Substitutions in a minibinder against a Streptomyces DUF6415 protein

The target is a DUF6415 family natural product biosynthesis protein from Streptomyces, or possibly one domain of it. The site consists of helices and an adjoining loop, with hydrophobic side chains alongside several arginines.

Target sequence: MTTSSTPAAEPIDFTQIESAVDRALSWRTVTPPFPGMTGLEPVLLRHVGQLLRFVEQRADELPRHSVGRALCDSAVNRTHEVLAAGPCGTTDQARADYVYDLGRVCSRLLGNVPGARP

Starting sequence of the 74-residue minibinder: MFDRKFVLSQIAARIDELERRNITWKLNEPDEDGLAALPATGISRDDMDGLKKLPDESLMILYASLERTIAANA

In silico complex, binder last:
């Protein structure tokens, strides 16, 4: 089983994802750059990519007009929008805003993964 | 008669209240029409664009779920 964890490669550590999300969201009011900002961005991007696939699969399993499916679709659509747009510039503030947006969408995706927390 | 605009405004207000009061919401309504037993904890105003496309029955289910959660945390 562990050796068959394939193109996603890394096991999903939901505690680690929650920690990264908490960091991204807690810095909202702090003037950038904040400690670890640069390192947090690629971590969140990786987590978002992993979660996105699970939530997309979950959405397909949910009834077409259900609230649950609408929340999954909304989270997926918002995530694609954030990823496609990227940071709105190269300033520290643009990077901080992007990290915050990644944290927001990562949190929404995490909340839509069945059994993410037992 | 179902007043769709009113219900959507009430859903938005309840979402705002959840955030203001830091209340955890779970979409875990067994046997609701069209609802899955999915523990969703990440509802926000950003979801309204998708939620407003739901049929009236699903909006009432969502509204009832939000009200139940807020009442349980009164």
């Amino acid at each position: 089983m562990t050796t068959s964890s394939t193109p996603a490669a890394e096991p999903i550590d939901f505690t680690q994802i929650e920690s990264a999300v908490d960091r991204a969201l807690s810095w909202r009011t702090v003037t950038p750059p904040f400690p670890g900002m640069t390192g947090l961005e690629p971590v969140l991007l990786r987590h978002v990519g992993q979660l996105l696939r699970f939530v997309e699969q979950r959405a397909d399993e949910l009834p077409r007009h259900s609230v649950g499916r609408a929340l999954c679709d909304s989270a997926v659509n918002r995530t694609h929008e954030v990823l496609a747009a990227g940071p709105c510039g190269t300033t520290d503030q643009a990077r901080a805003d992007y990290v915050y947006d990644l944290g927001r969408v990562c949190s929404r995706l995490l909340g839509n993964v069945p059994g993410a927390r037992p | 008669m179902f007043d769709r605009k009113f219900v959507l405004s009430q859903i938005a207000a309840r979402i705002d209240e959840l955030e203001r009061r830091n209340i955890t919401w779970k979409l875990n309504e067994p046997d609701e029409d069209g609802l899955a037993a999915l523990p969703a904890t990440g509802i926000s105003r950003d979801d309204m664009d998708g939620l407003k496309k739901l049929p009236d029955e699903s909006l009432m289910i969502l509204y009832a779920s939000l009200e139940r959660t807020i009442a349980a945390n009164a």

Every structure and every judgment of binding here comes from computation rather than experiment. At the start, binder Trp25, Ile43 and Leu51 rest against target Leu71, while binder Leu27, Leu54 and Leu62 meet target Val67. Binder Asp46 and Asp47 form salt bridges with target Arg104 and Arg108, respectively. Each variant is made from, and compared with, the best binder so far, called the reference.

The first variant combines A37I and P55Y, and the predicted effect is strongly negative. In the reference, binder Ala37 on the second strand grazes target Arg58, and loop residue Pro55 lies against target His65. The variant cannot be placed reliably on the target. Added bulk or the loss of proline's backbone constraint could be responsible.

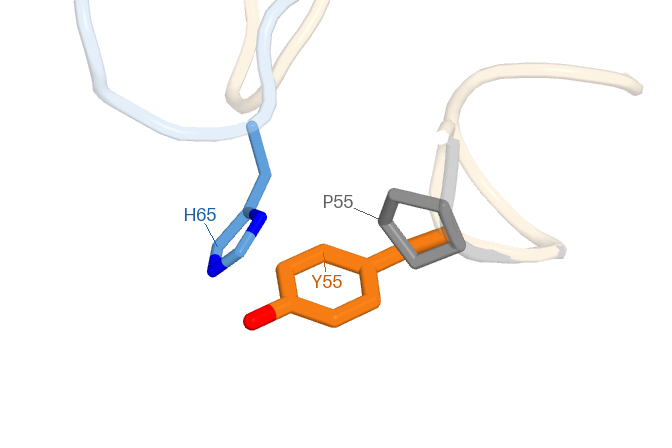
P55Y beside target His65, overlaid on the reference pose, with the old side chain gray, the new one orange and target residues blue. Here and below, any dashes link polar atoms that lie close in one sampled model; a bond that most other predictions lack is treated as absent in the text.

With A37D and L54F, predicted binding is much weaker. Binder Leu54 normally fits against target His65, Val67 and Ala70, where a rigid aromatic ring may be hard to accommodate. An aspartate at binder position 37 could in principle pair with target Arg58, but no dependable binding mode emerges to support that idea.

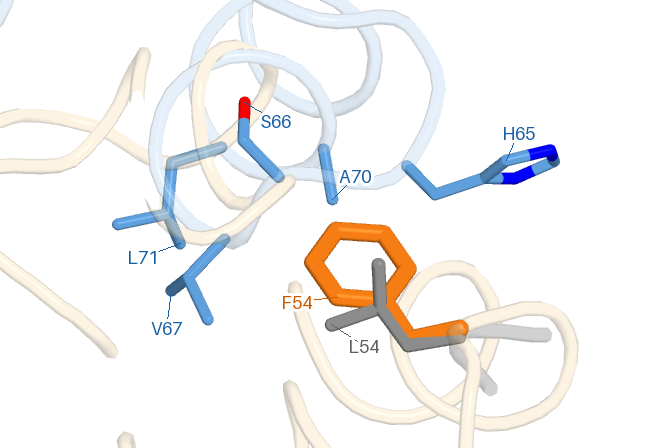
L54F overlaid on the reference pose, near target His65, Val67 and Ala70.

K5E together with A36I gives a large predicted loss. Binder Lys5, in the first helix, has no persistent contact with the target, and Ala36 only brushes target Arg58 and Leu62. The variant's position on the target is uncertain, and these sparse contacts do not explain why.

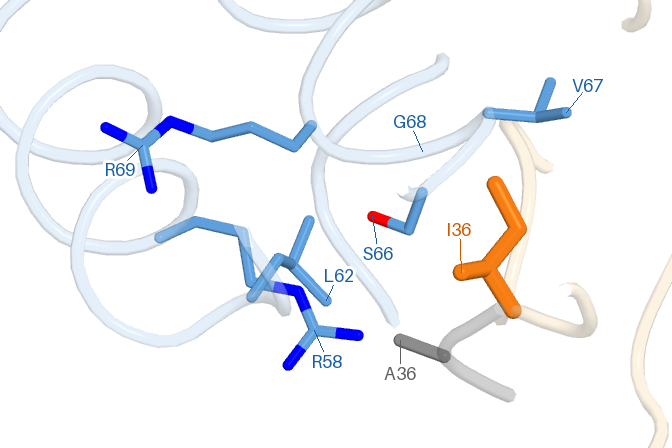
A36I with target Arg58, Leu62 and Ser66 through Arg69.

The pair A40S and G42S is predicted to be helpful. Binder Ala40, on the second strand, makes only glancing contacts, whereas Ser40 hydrogen bonds to target Asn112. In the following loop, Gly42 has no regular partner, but Ser42 lies against target Arg108 and Gly111. Small polar side chains seem to suit this polar edge, although their separate contributions are unknown. This variant becomes the reference.

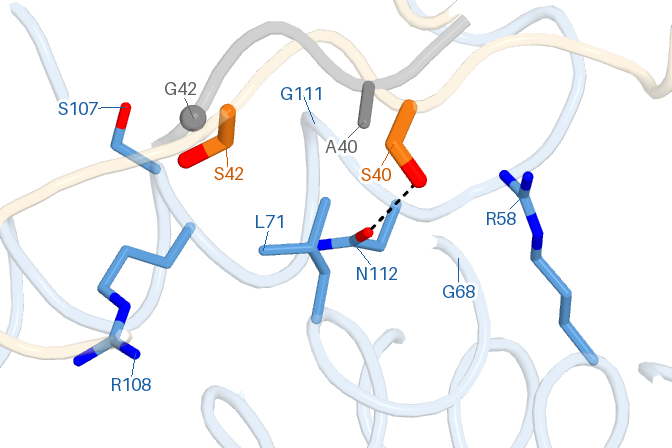
A40S and G42S with target Arg58, Arg108, Gly111 and Asn112.

D46T, D47L and L62Y together are predicted to be very harmful. In the reference's second helix, Asp46 now pairs with target Arg108 as well as Arg104, and Asp47 pairs with target Arg108 and hydrogen bonds to Ser74. Neutral replacements cannot form salt bridges, a plausible reason that no convincing complex results. Tyrosine at binder position 62 may also crowd target Val67.

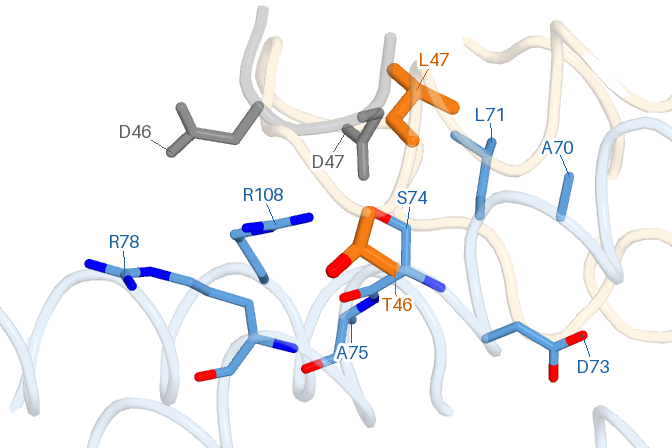
D47L and D46T overlaid on the reference pose, near target Leu71, Ser74 and Arg108.

For T41L with I43M, the predicted loss is large. Binder Thr41 ties its loop to the backbone of target Gly111 through hydrogen bonds, and binder Ile43 leans on target Leu71. Leucine lacks the threonine hydroxyl, and methionine is more flexible than isoleucine. Either might unsettle the loop, but the modelled complex is too uncertain to tell.

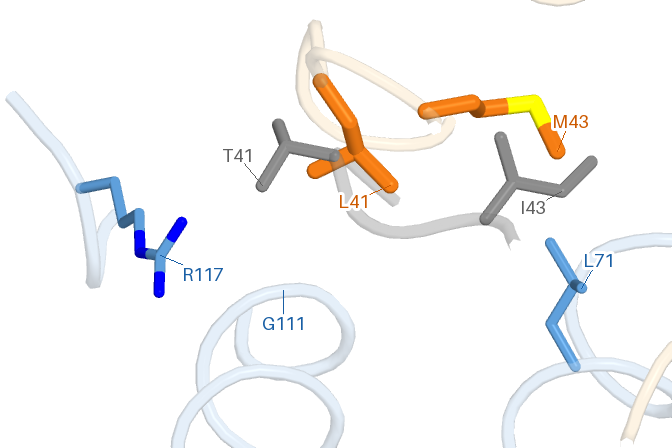
T41L and I43M with target Leu71, Gly111 and Arg117.

Combining E29F and D46E makes predicted binding far weaker. Binder Glu29, on the first strand, hydrogen bonds to the backbone of target Val67, which a phenylalanine side chain cannot do. D46E retains the charge facing the target arginines and is chemically the milder change. With no trustworthy placement for the variant, however, neither can be blamed alone.

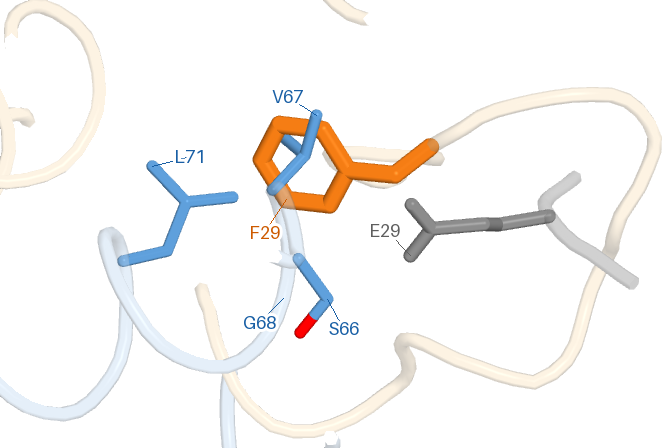
E29F overlaid on the reference pose, near target Ser66, Val67 and Gly68.

K26T and L27E have a strongly negative predicted effect. Binder Lys26 only skims target Arg117 and Pro118, so Thr26 has little contact to lose. Binder Leu27 sits against target Val67, whereas Glu27 hardly reaches it, and binder Glu29 also loses its hydrogen bond there. A charge beside this hydrophobic residue is probably a poor match.

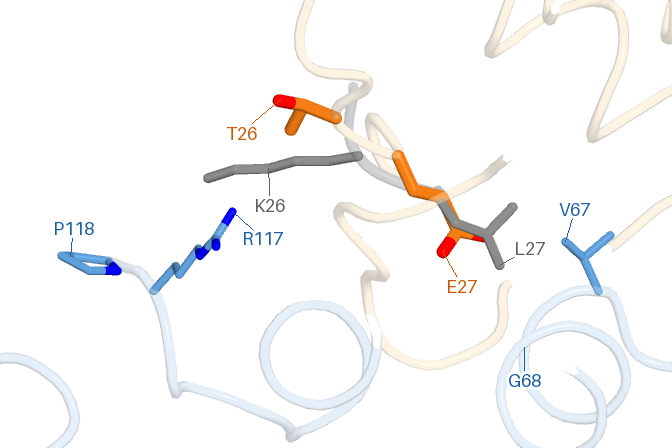
L27E and K26T with target Val67, Gly68, Arg117 and Pro118.

The variant carrying P39Q and T41S shows a large predicted loss. In the reference, the backbone of Pro39 hydrogen bonds to target Arg58, while Thr41 engages target Gly111. Serine keeps a hydroxyl, but both replacements allow more backbone freedom. That might disturb this segment, though no reliable bound structure is available to show it.

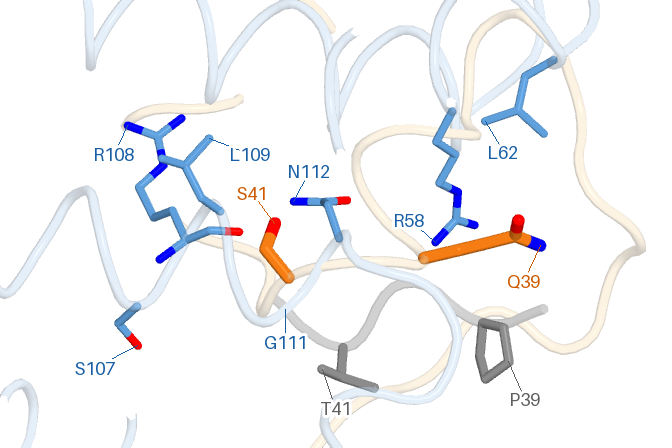
T41S and P39Q overlaid on the reference pose, near target Arg58, Gly111 and Asn112.

S40D with D46S is predicted to be highly harmful. The substitutions replace the binder hydroxyl that bonds to target Asn112 and remove the carboxylate that pairs with target Arg104 and Arg108. The binding mode becomes unclear even though net charge is unchanged, suggesting that the location of an acidic group matters.

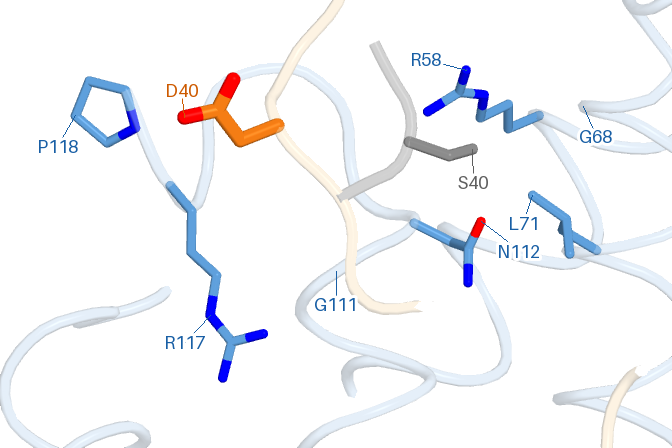
S40D overlaid on the reference pose, near target Arg58, Gly111 and Asn112.

With L38V and the reversion S40A, predicted binding is weaker. Binder Val38 keeps contact with target Pro114 and touches target Arg58 and Leu62, but lacks the backbone hydrogen bond that Leu38 makes to Arg58. Binder Ala40 gives up the bond to target Asn112, and binder Asp46 loses its salt bridge to target Arg108. The new packing apparently does not compensate for these polar interactions.

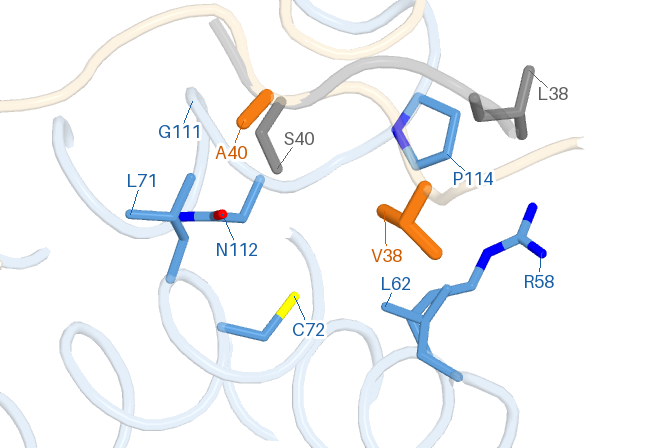
L38V and S40A near target Arg58, Asn112 and Pro114, with the old binder overlaid on the new pose.

E29Y and L38W produce a predicted loss. Binder Tyr29 drops the hydrogen bond to target Val67 and merely grazes target Leu62. Binder Trp38 lies against target Arg58 and Pro114 without the former backbone bond. Although binder Leu54 gains contact with target Ser66, trading hydrogen bonds for packing again seems unfavorable here.

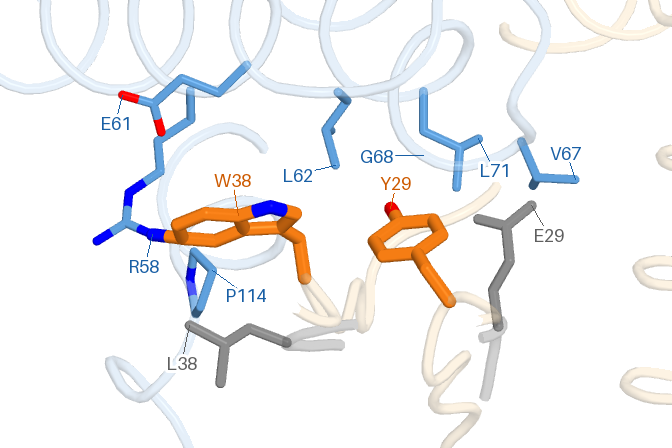
E29Y and L38W with target Arg58, Leu62, Val67 and Pro114.

The predicted effect of T41I and L51F is strongly negative. Binder Phe51, in the second helix, retains contact with target Leu71 and adds Ala70. Binder Ile41 touches target Gly111 but no longer hydrogen bonds to it. Nearby, binder Leu38 and Ser40 lose their bonds to target Arg58 and Asn112, and Ser42 parts from target Gly111. These losses point toward the segment around position 41, without excluding a role for Phe51.

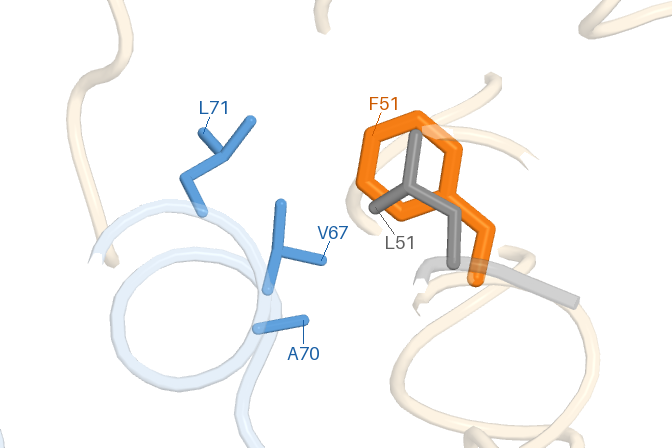
L51F with target Val67, Ala70 and Leu71.

D46E and G50T bring a predicted gain. Binder Glu46 preserves the salt bridges to target Arg104 and Arg108. One helical turn along, Gly50 scarcely meets target Ala70, while Thr50 settles against both Ala70 and Ser74. Filling this space may account for the gain, though glutamate's longer reach could contribute. The result also makes E29F the likelier cause of the earlier loss involving D46E. Both substitutions join Ser40 and Ser42 in the new reference.

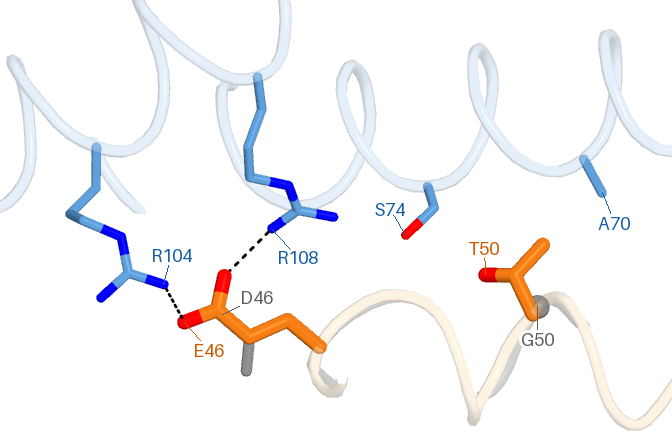
D46E and G50T with target Ala70, Ser74, Arg104 and Arg108.

L38Y paired with T41Y is predicted to be harmful. Binder Tyr41 exchanges the hydrogen bonds to target Gly111 for contact with target Gly68 and Leu71. Binder Tyr38 loses the backbone bond to target Arg58 and retains only a faint contact with Pro114. In addition, binder Ser40 no longer bonds to target Arg58 or Asn112, and binder Glu29 leaves target Ser66. These losses may outweigh the new ring contacts.

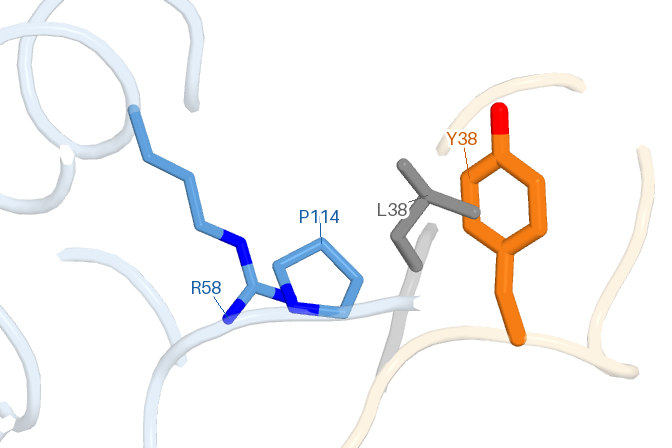
L38Y with target Arg58 and Pro114.

L27M and S40V leave predicted binding weaker. Binder Met27 still meets target Val67, but Val40 touches target Gly68 in place of serine's hydrogen bonds to target Arg58 and Asn112. Binder Thr41 loses its backbone pairing with target Gly111, and binder Leu38 shifts from target Pro114 to Leu62. A new backbone bond between binder Glu32 and target Glu61 appears insufficient to offset the changes.

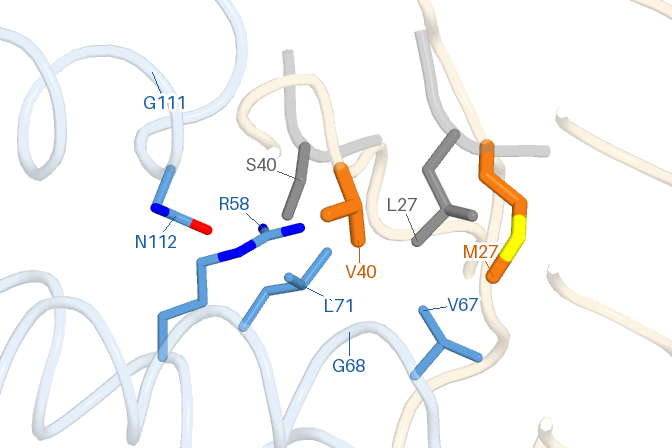
S40V and L27M with target Arg58, Val67, Gly68 and Asn112.

For W25F, P39G and T41Y together, the predicted effect is positive. Binder Phe25 maintains contact with target Leu71, and Gly39, like the proline in the current reference, only brushes target Arg58. Binder Tyr41 leaves target Gly111, hydrogen bonds to Arg58 and nestles among target Arg58, Leu62, Gly68, Leu71 and Cys72. The backbone of binder Ser42 now bonds to target Gly111 and Asn112, and Ser40 engages target Arg58 through its backbone instead of its side chain. Binder Leu38 releases target Arg58 and Pro114.

Tyrosine offers a ring for the hydrophobic surface and a hydroxyl for the arginine, yet it accompanies a predicted loss when paired with L38Y. Its fit therefore seems to depend on its neighbors, perhaps on the flexibility of Gly39, the smaller ring of Phe25 or the retention of Leu38. All three substitutions pass into the reference.

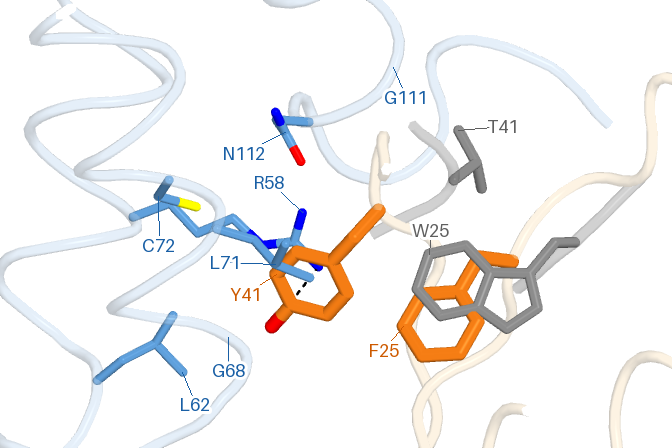
T41Y and W25F with target Arg58, Leu62, Gly68, Leu71 and Cys72.

With E29D, S42T and E46K, predicted binding is much weaker. Binder Glu29 reaches the backbone of target Val67 and Gly68, which may be too far for aspartate. Thr42 adds a methyl group where the binder loop closely approaches target Gly111, and Lys46 puts a positive charge opposite target Arg104 and Arg108. Repulsion is a plausible contributor, but the variant has no well-defined placement from which to judge.

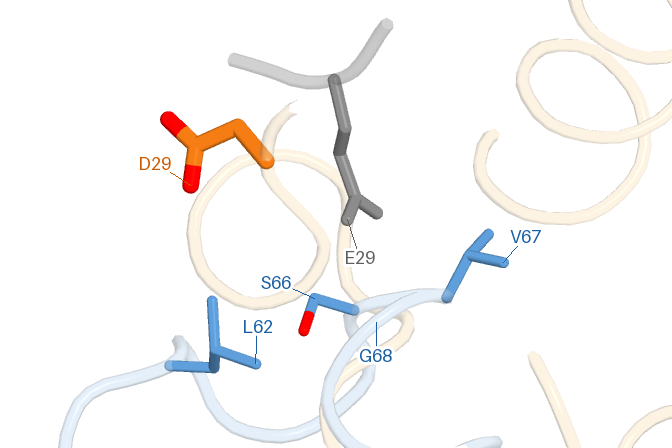
E29D overlaid on the reference pose, near target Ser66, Val67 and Gly68.

Y41S, S42G and T50G result in a predicted loss. Binder Ser41 pairs with the backbone of target Gly111 but has none of the tyrosine's broad packing. Binder Gly42 loses the backbone bonds to target Gly111 and Asn112, and Gly50 no longer reaches target Ala70 or Ser74. Binder Phe25 also separates from target Leu71, and Ser40 from target Arg58. The larger side chains appear useful collectively, and the reference is retained.

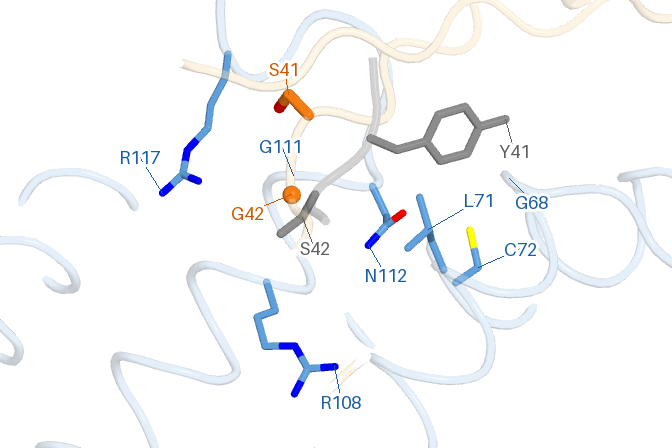
Y41S and S42G with target Gly68, Leu71, Cys72, Gly111 and Asn112.

The best design overall carries W25F, P39G, A40S, T41Y, G42S, D46E and G50T. Its predicted binding is much stronger than that of the starting design, and its interface is modelled with confidence.

Final sequence: MFDRKFVLSQIAARIDELERRNITFKLNEPDEDGLAALGSYSISREDMDTLKKLPDESLMILYASLERTIAANA

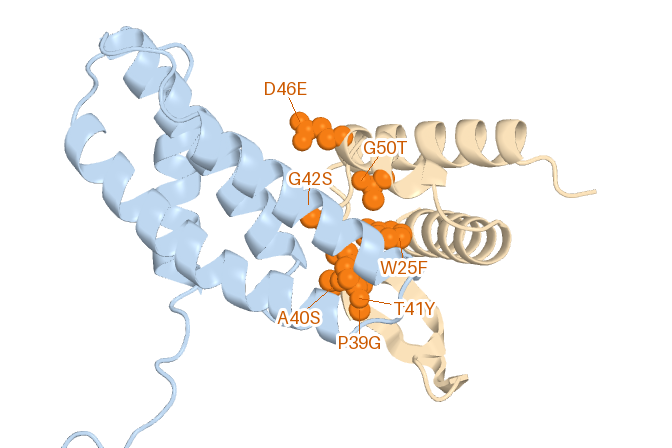
The whole final complex, with the target pale blue, the binder pale orange and side chains that differ from the start shown as orange spheres.

The predictions favor a binder that covers target Val67 and Leu71 with hydrophobic side chains. Binder Leu27, Leu54 and Leu62 serve the former, and Phe25, Ile43 and Leu51 the latter, while Thr50 extends the contact to target Ala70 and Ser74. Around this center, they favor acidic residues at binder positions 46 and 47, facing target Arg104 and Arg108, and a glutamate at position 29 that reaches the target backbone. Serines at binder positions 40 and 42 suit the polar edge. Between them, tyrosine at position 41 spans target Arg58 and the hydrophobic surface, at least in the company of binder Phe25, Leu38 and Gly39.

The predictions disfavor variants that neutralize or reverse those acidic positions, put a charge at binder position 27, introduce aromatic rings at positions 29 or 38, or give up hydrogen bonds to target Arg58, Gly111 and Asn112 without replacing them. Because every variant changes several residues, these preferences apply most securely to the combinations described.